Scientist: The target is a bacterial 4-hydroxythreonine-4-phosphate dehydrogenase, possibly just one domain of it, and the binder is a 63-residue minibinder.

Target: MGMLMCAETTALGGPLRVLLATTHVALRAVPDALTPDLLVDQTRLLVRELARGWRLERPRVALCALNPHASDGGLFGDEEARVYGPALERLAAEGIDAAGPLPADTVFSRAVRGEFDAVVAPYHDVGMAAFKTAAFGRGVNVTLGLPFVRTSPDHGTAFDLAGSGRADPSSMLEALRLAVRLARAHASP

Starting binder: SNNSVVVTSLDIVAAVDDAGEARIRMFADYAYDGDEGVRDARLANFRAQVQAMFDSLSREALQ

A model of the two together, with the target as the first chain:
Amino acid sequence: MGMLMCAETTALGGPLRVLLATTHVALRAVPDALTPDLLVDQTRLLVRELARGWRLERPRVALCALNPHASDGGLFGDEEARVYGPALERLAAEGIDAAGPLPADTVFSRAVRGEFDAVVAPYHDVGMAAFKTAAFGRGVNVTLGLPFVRTSPDHGTAFDLAGSGRADPSSMLEALRLAVRLARAHASP
Amino acid sequence: SNNSVVVTSLDIVAAVDDAGEARIRMFADYAYDGDEGVRDARLANFRAQVQAMFDSLSREALQ
């Protein structure tokens, strides 16, 4: 399964879709969890689901680097060479349009401007910081790899129904709208 | 208690039935320690609002 954060529109106009390759683990555990198999499996799942649900037949995917400046030739770590290199070779051999590893300080703004259809983030907070800033209350969490569509509002879940009955409508409406869209796409291959 | 119903999680599950129609189910966790009648009324109102949103989206997609 995969955890995809989706904002189909953002304050900058374009969509932002961020797959979290690792989720709720300690930051110090991320380098050991981030293997070539994980990146390949998560990216393969992402590409398949973008084609099926969003009708993006050959989606352009960016793999966000773990280390500053994508380790700057190994100066800041070896994961880009040791993990991302083999993963990208395997993805290319399958005809998947995956670019990277790309530095985290630019990849999300490039995606929002339309250069990529989705970004694979190596750990939770690098992805979520960019995503929540751009989505600004309109974010949707999509669970990938299920035989049915599952969405949830990004920040609309802890809301008060007292008297008013009003939830934050932005994230809930977007989660519902995306769920309907994806369910219909699954029914009409 | 302050009679607030706080929805603490919300999942939307969608699938297409055998007739080709989209079906939506919602699963919500909530926190509330007041009167159950108030809780039930507010959850029912919330469910009706979501149903109205779904019905509107379904009609749009048929065009």

What is the site like?

Colleague: It comprises a strand from Val149 to Pro153, a loop including Phe159 and Leu161, and a helical stretch from Pro169 to Ala187. Residues we mention above 100 are the target's, and the rest are the binder's. All structures and binding outcomes here are computed predictions, not measurements.

Scientist: The first trial makes V7L and A61L. Val7, in the binder's first strand, has backbone hydrogen bonds to Ala158 and Phe159 and touches Leu161, while Ala61, in its helix, meets Arg184. True or false: these changes strengthen binding.

Colleague: False; predicted binding is essentially unchanged. Leu7 keeps only packing against Phe159, and Leu61 still meets Arg184. New contacts from Ile24 and Met26 may offset the losses. The start remains the incumbent, our best design so far.

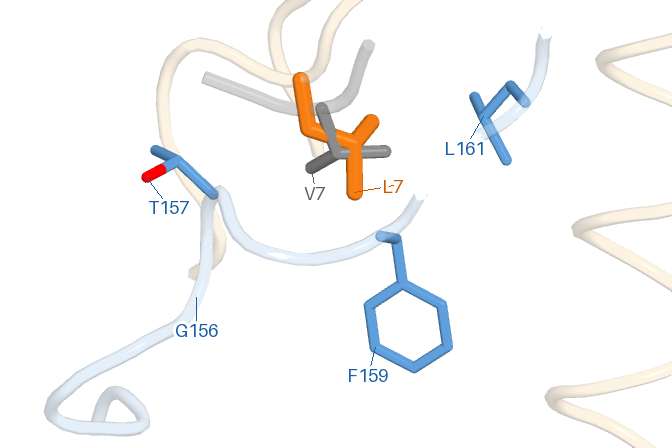
V7L near Phe159 and Leu161, with the old side chain gray, the new one orange and target residues blue. In every panel, a dashed line is a polar contact in that particular model; some don't hold up in repeat predictions, and the text doesn't count them.

Scientist: Next come V7A, F46Y and Q49F. Val7 pairs with the target loop; in the helix, Phe46 lies against Phe159, Leu161 and Met172, and Gln49 has no regular partner. What are they likely to do to binding?

Colleague: Likely diminish it. No reliable bound arrangement emerges, so contacts cannot tell us which change is responsible.

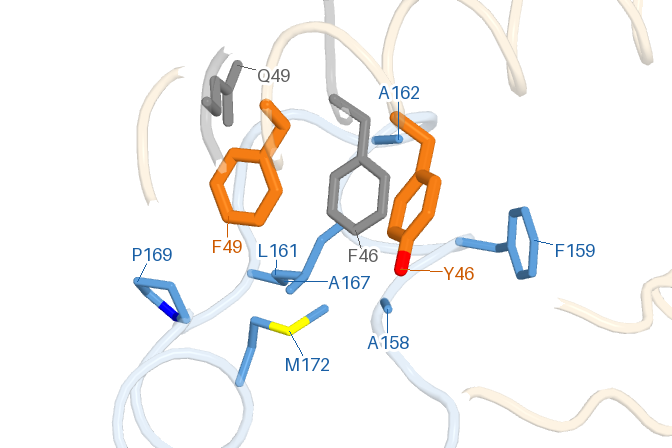
F46Y and Q49F, with target Phe159, Leu161 and Met172.

Scientist: In the helix, Arg42 rests on Leu161 and Ala162, and Leu62 grazes Arg184. Good or bad for binding: R42Y with L62W?

Colleague: Bad, in the prediction. Tyr42 keeps the same partners and Trp62 covers Val180 and Arg184, but the backbone bonds from Val5 to Leu161 and Val7 to Phe159 disappear. The extra packing may not repay that lost pairing.

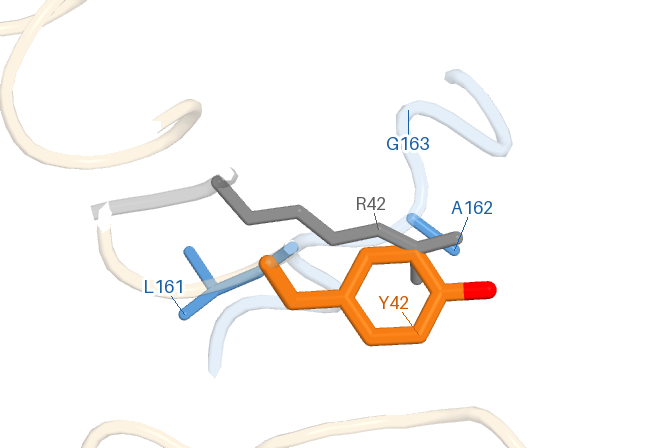
R42Y beside target Leu161 and Ala162.

Scientist: Leu10, in the first strand, contacts Pro153 and Met172, while Arg42 lies on the target loop. True or false: L10Y with R42L strengthens binding.

Colleague: False; predicted binding gets weaker, and the binder's placement is uncertain. Tyrosine's hydroxyl may suit those nonpolar neighbors poorly, though R42L could also be responsible.

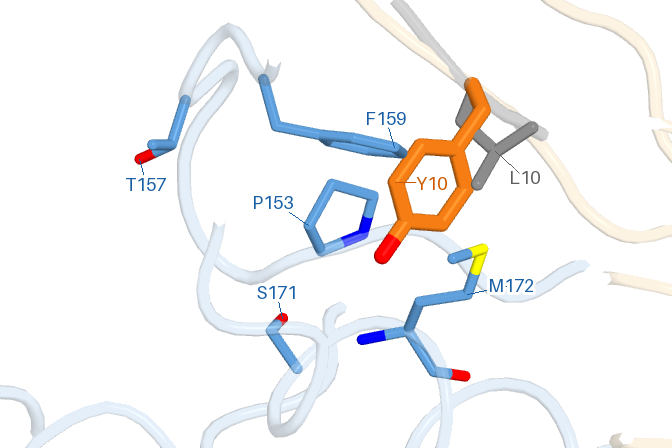
L10Y, with target Pro153, Phe159 and Met172.

Scientist: Take L10F, D11E and F46A. Leu10 touches Pro153 and Met172, Asp11 forms a salt bridge with Arg150, and Phe46 spans Phe159, Leu161 and Met172. What is the likely effect on binding?

Colleague: Likely a large enhancement, and all three changes enter the incumbent. Phe10 keeps leucine's partners, the longer Glu11 adds packing to the salt bridge, and Ala46 touches only Leu161. Removing the ring at 46 may let the helix resettle, since Phe54 now reaches Leu176 and Leu57 reaches Pro169, but this trial cannot divide the credit.

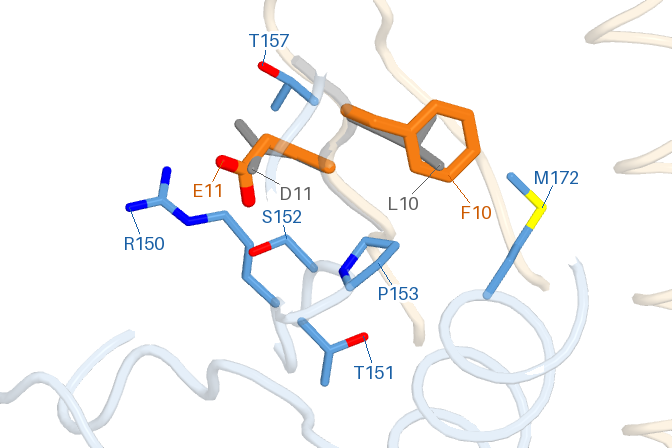
L10F and D11E, with target Arg150, Pro153 and Met172.

Scientist: In this incumbent's first strand, Thr8 has no lasting contact and Ala15 skims Ala183, while helical Ala46 meets Leu161. Good or bad: T8S, A15V and A46M?

Colleague: Very bad, as modelled. Ser8 stays unengaged, Val15 reaches Phe148, and Met46 lies on Phe159. Phe54 loses Leu176 and Leu57 loses Pro169, suggesting that renewed bulk at 46 displaces the helix.

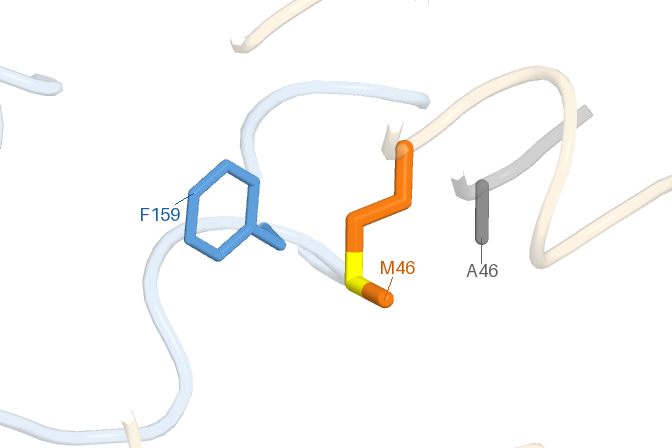
A46M near target Phe159, with the old binder laid onto the new pose.

Scientist: Along the helix, Ala46 touches Leu161, Met53 touches Ala167 and Met172, and Ala61 touches Leu176 and Arg177. True or false: A46G, M53H and A61E strengthen binding.

Colleague: False; computed binding gets much weaker. Glu61 gains a salt bridge to Arg177, but Gly46 hardly reaches Leu161 and His53 keeps only Met172. Lost nonpolar packing, perhaps with a helix loosened by glycine, may outweigh the new charge pair.

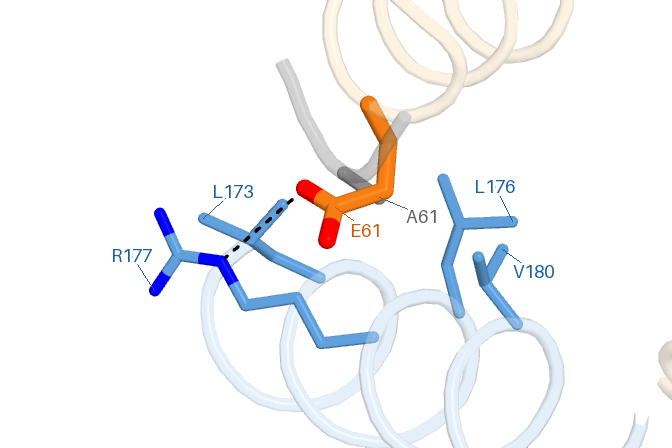
A61E among target Leu176, Arg177 and Val180.

Scientist: Glu11 pairs with Arg150, while Ile12 bonds to the Thr151 backbone and sits against Ala175 and Leu176. What are E11M and I12L likely to do to binding?

Colleague: Likely nothing, so the incumbent stays. Leu12 reproduces isoleucine's contacts, and Met11 lies along Arg150 without a salt bridge, which suggests that the charge is dispensable.

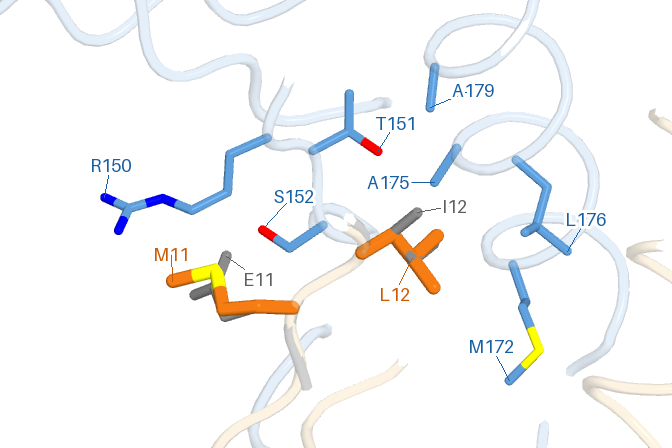
I12L and E11M, with target Arg150, Thr151 and Leu176.

Scientist: Thr8 is unengaged, Ala14 bonds to the Val149 backbone and touches Ala179, and helical Val50 just brushes Leu161. Good or bad: T8Y, A14L and V50Y?

Colleague: Predicted to be very bad. There is no dependable pose to inspect. Every change adds bulk, so crowding is plausible, but I cannot locate it.

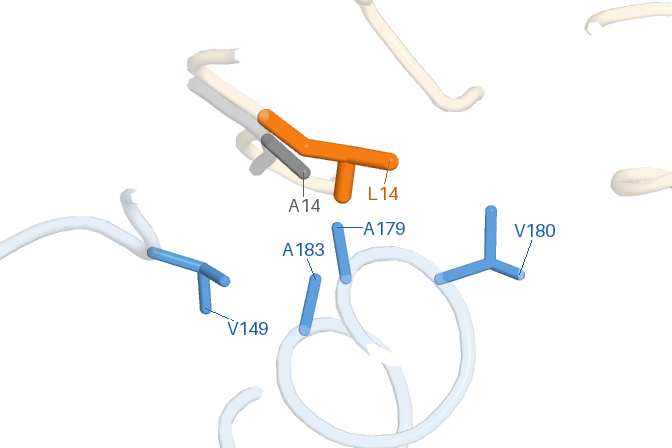
A14L, with target Val149, Ala179 and Ala183.

Scientist: Phe10 contacts Pro153 and Met172, Glu11 pairs with Arg150, and Ile24, in the second strand, covers Leu176 and Val180. True or false: F10Y, E11I and I24N strengthen binding.

Colleague: False; expected binding is far weaker, with no trustworthy placement. Tyr10 and Asn24 both bring polar groups to positions that faced nonpolar surface, which could be costly.

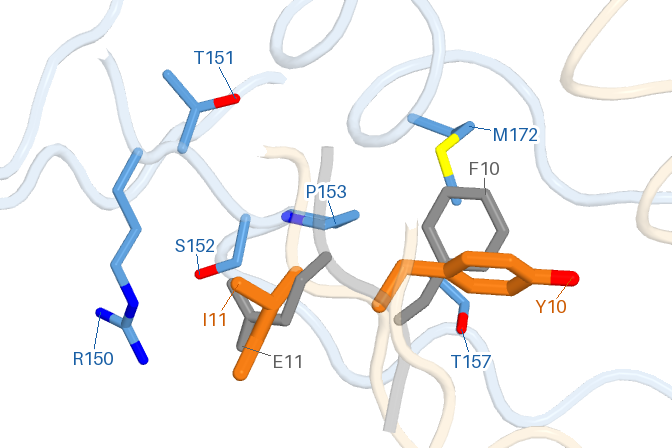
F10Y and E11I, with target Arg150, Pro153 and Met172.

Scientist: Consider V5F, E11Y and I12M. Val5 bonds to the Leu161 backbone, Glu11 meets Arg150, and Ile12 contacts Thr151, Ala175 and Leu176. What are they likely to do to binding?

Colleague: Likely diminish it greatly. Tyr11 lies against Arg150 and Ser152, and Met12 adds Met172, but Phe5 loses the backbone bond. Since Met11 manages without a salt bridge, I suspect the disturbed strand pairing or the added bulk.

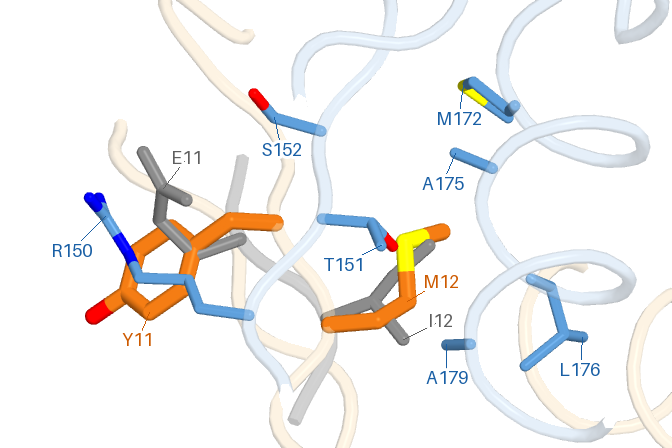
I12M and E11Y, with target Arg150, Ser152 and Met172.

Scientist: Glu11 pairs with Arg150, and helical Leu57 nestles among Pro169, Met172 and Leu173. Good or bad: E11D with L57G?

Colleague: Neither good nor bad in the prediction, and the incumbent stands. Asp11 keeps the salt bridge, while Gly57 scarcely reaches Leu173 and Leu176. The contacts don't explain why losing leucine costs so little.

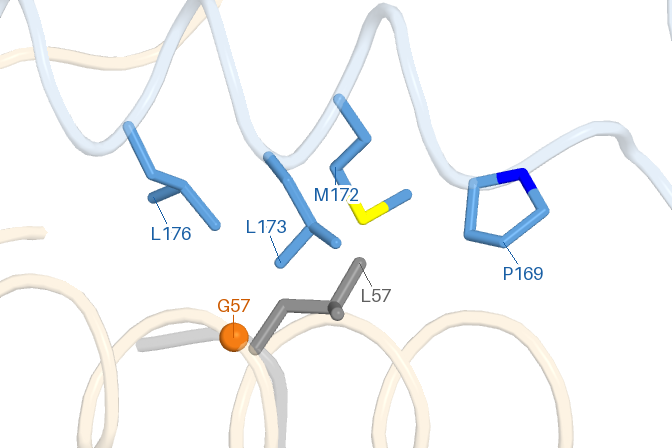
L57G near target Pro169, Met172 and Leu173.

Scientist: The incumbent's Arg42 only grazes Ala162, and Leu57 occupies that same nonpolar patch. True or false: R42F with L57N strengthens binding.

Colleague: False; modelled binding weakens sharply. Phe42 finds no stable partner, Asn57 skims Leu173 and Arg177, and Ile24 leaves Leu176 and Val180. Glycine is tolerated at 57, so asparagine's polarity or the ring at 42 seems a likelier cause than the missing leucine.

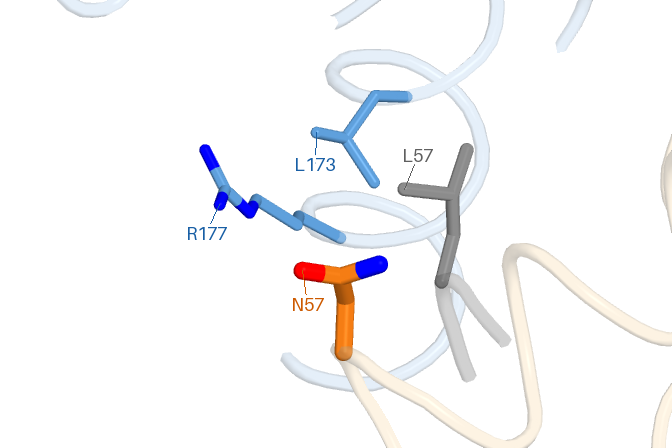
L57N near target Leu173 and Arg177, with the old binder laid onto the new pose.

Scientist: Phe10 rests on Pro153 and Met172, and Ile24 on Leu176 and Val180. What are F10L and I24L likely to do to binding?

Colleague: Likely enhance it, and both join the incumbent. Leu10, the starting residue again, touches Pro153; Leu24 keeps isoleucine's partners; and Ala14 regains packing against Val149. The leucines may let the strands settle more snugly, though neither change is tested alone.

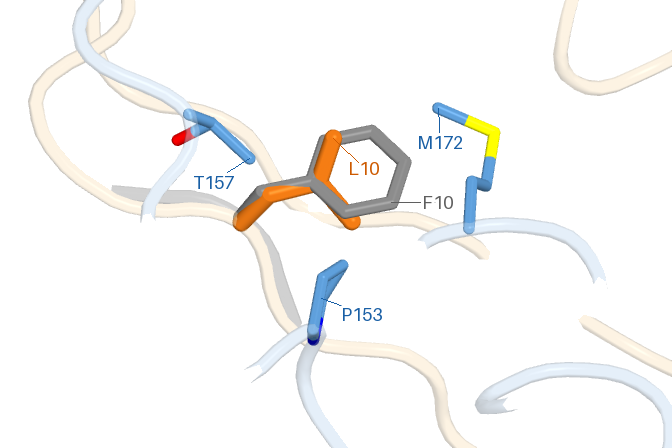
F10L, with target Pro153, Thr157 and Met172.

Scientist: Ala14 now fits against Val149 and Ala179, keeping its backbone bond, and helical Phe54 touches Leu176. Good or bad: A14Q with F54I?

Colleague: Very bad, by prediction. Gln14 holds Val149 but trades Ala179 for Ala183, and Ile54 still meets Leu176. The binder shifts, with Val5 bonding to Phe159 instead of Leu161 and Val16 leaving Ala183 and Ala187. Glutamine may be too long for alanine's space.

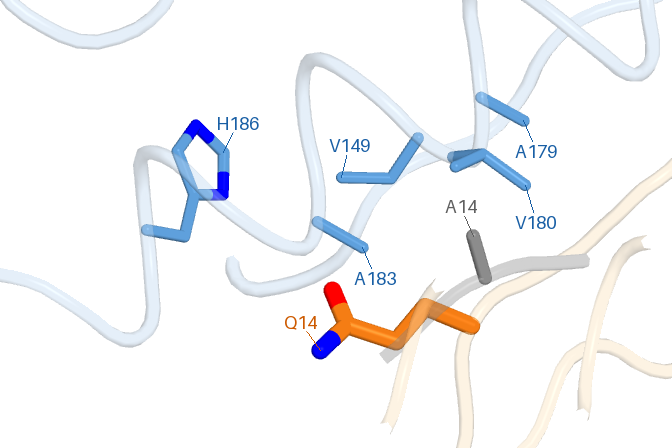
A14Q among target Val149, Ala179 and Ala183.

Scientist: Again Ala14 sits between Val149 and Ala179, and Arg42 brushes Ala162. True or false: A14V with R42E strengthens binding.

Colleague: False; predicted binding gets weaker. Val14 keeps the backbone bond but leans on Ala179 and Ala183, Glu42 has no lasting contact, and Ala46 loses Leu161. Even valine may be too large at 14, although the charge reversal at 42 could contribute.

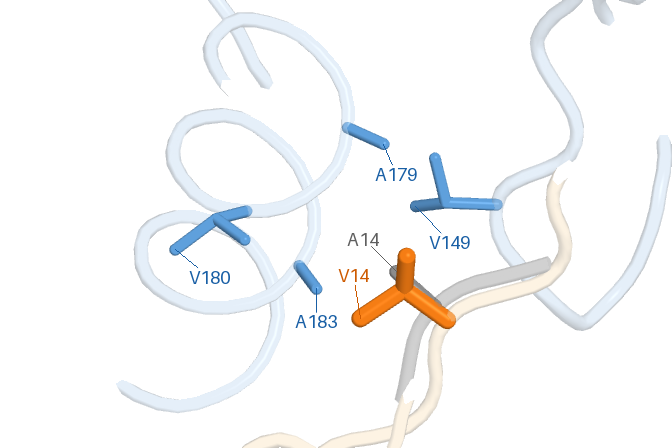
A14V among target Val149, Ala179 and Ala183.

Scientist: Glu11 pairs with Arg150, Ala14 meets Val149 and Ala179, and Ala61 meets Leu176 and Arg177. How are E11Q, A14V and A61Y likely to affect binding?

Colleague: They likely diminish it greatly. Gln11 touches Phe148 and Arg150, Val14 loses the backbone bond and moves to Ala183 and Ala187, and Tyr61 lands on Val180 and Arg184. The whole pose shifts, perhaps because bulk at 14 and 61 pushes the binder along the target helix.

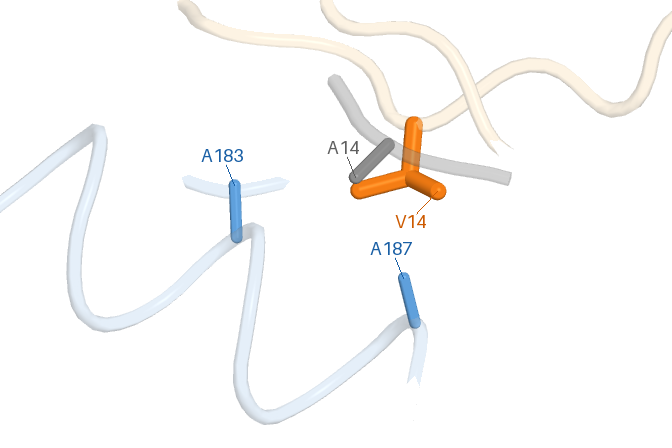
A14V near target Ala183 and Ala187, with the old binder laid onto the new pose.

Scientist: Ser4, early in the first strand, lightly touches Asp160 and Ala162, and Glu11 has its salt bridge to Arg150. Good or bad: S4T with E11D?

Colleague: Neither, as computed, so they are not kept. Thr4 has no regular partner, and Asp11 lies against Arg150 while hydrogen bonding to Ser152. Again the salt bridge appears optional.

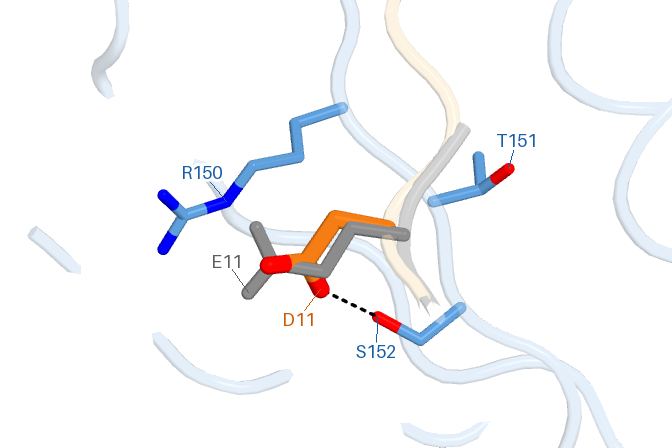
E11D beside target Arg150, Thr151 and Ser152.

Scientist: Which design ranks best overall?

Colleague: The incumbent carrying D11E, I24L and F46A. It ranks far above the start, and its interface is predicted with confidence.

Final binder: SNNSVVVTSLEIVAAVDDAGEARLRMFADYAYDGDEGVRDARLANARAQVQAMFDSLSREALQ

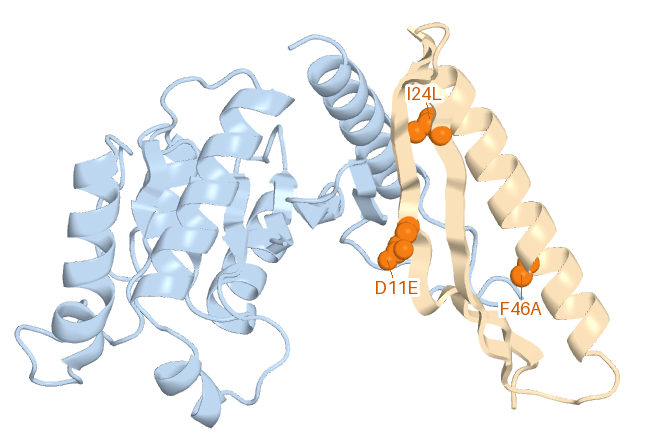
The final complex, with the target pale blue, the binder pale orange and side chains that differ from the start as orange spheres.

Scientist: So what does this target want from a binder?

Colleague: The predictions favor a strand anchored through its backbone, with Val5 bonded to Leu161, Ile12 to Thr151 and Ala14 to Val149. Its contacting side chains are mostly nonpolar: Val7 on Phe159, Leu10 on Pro153, isoleucine or leucine at 12, Val13 on Phe148, and Val16 on Ala183 and Ala187. Position 11, beside Arg150, accepts glutamate, aspartate or methionine.

They also favor nonpolar cover for the target helix, supplied by Leu24, Met53, Phe54, Leu57, Ala61 and Leu62, although glycine is tolerated at 57. Glu60 adds a salt bridge to Arg177. Alanine looks best at 14 and 46, where a small side chain probably lets the binder sit close.

They disfavor designs with more bulk at 14 or 46, tyrosine at 10, polar replacements at 24, 53 or 57, or any tested replacement of Arg42. Those changes all come in combinations, so each warning is an inference.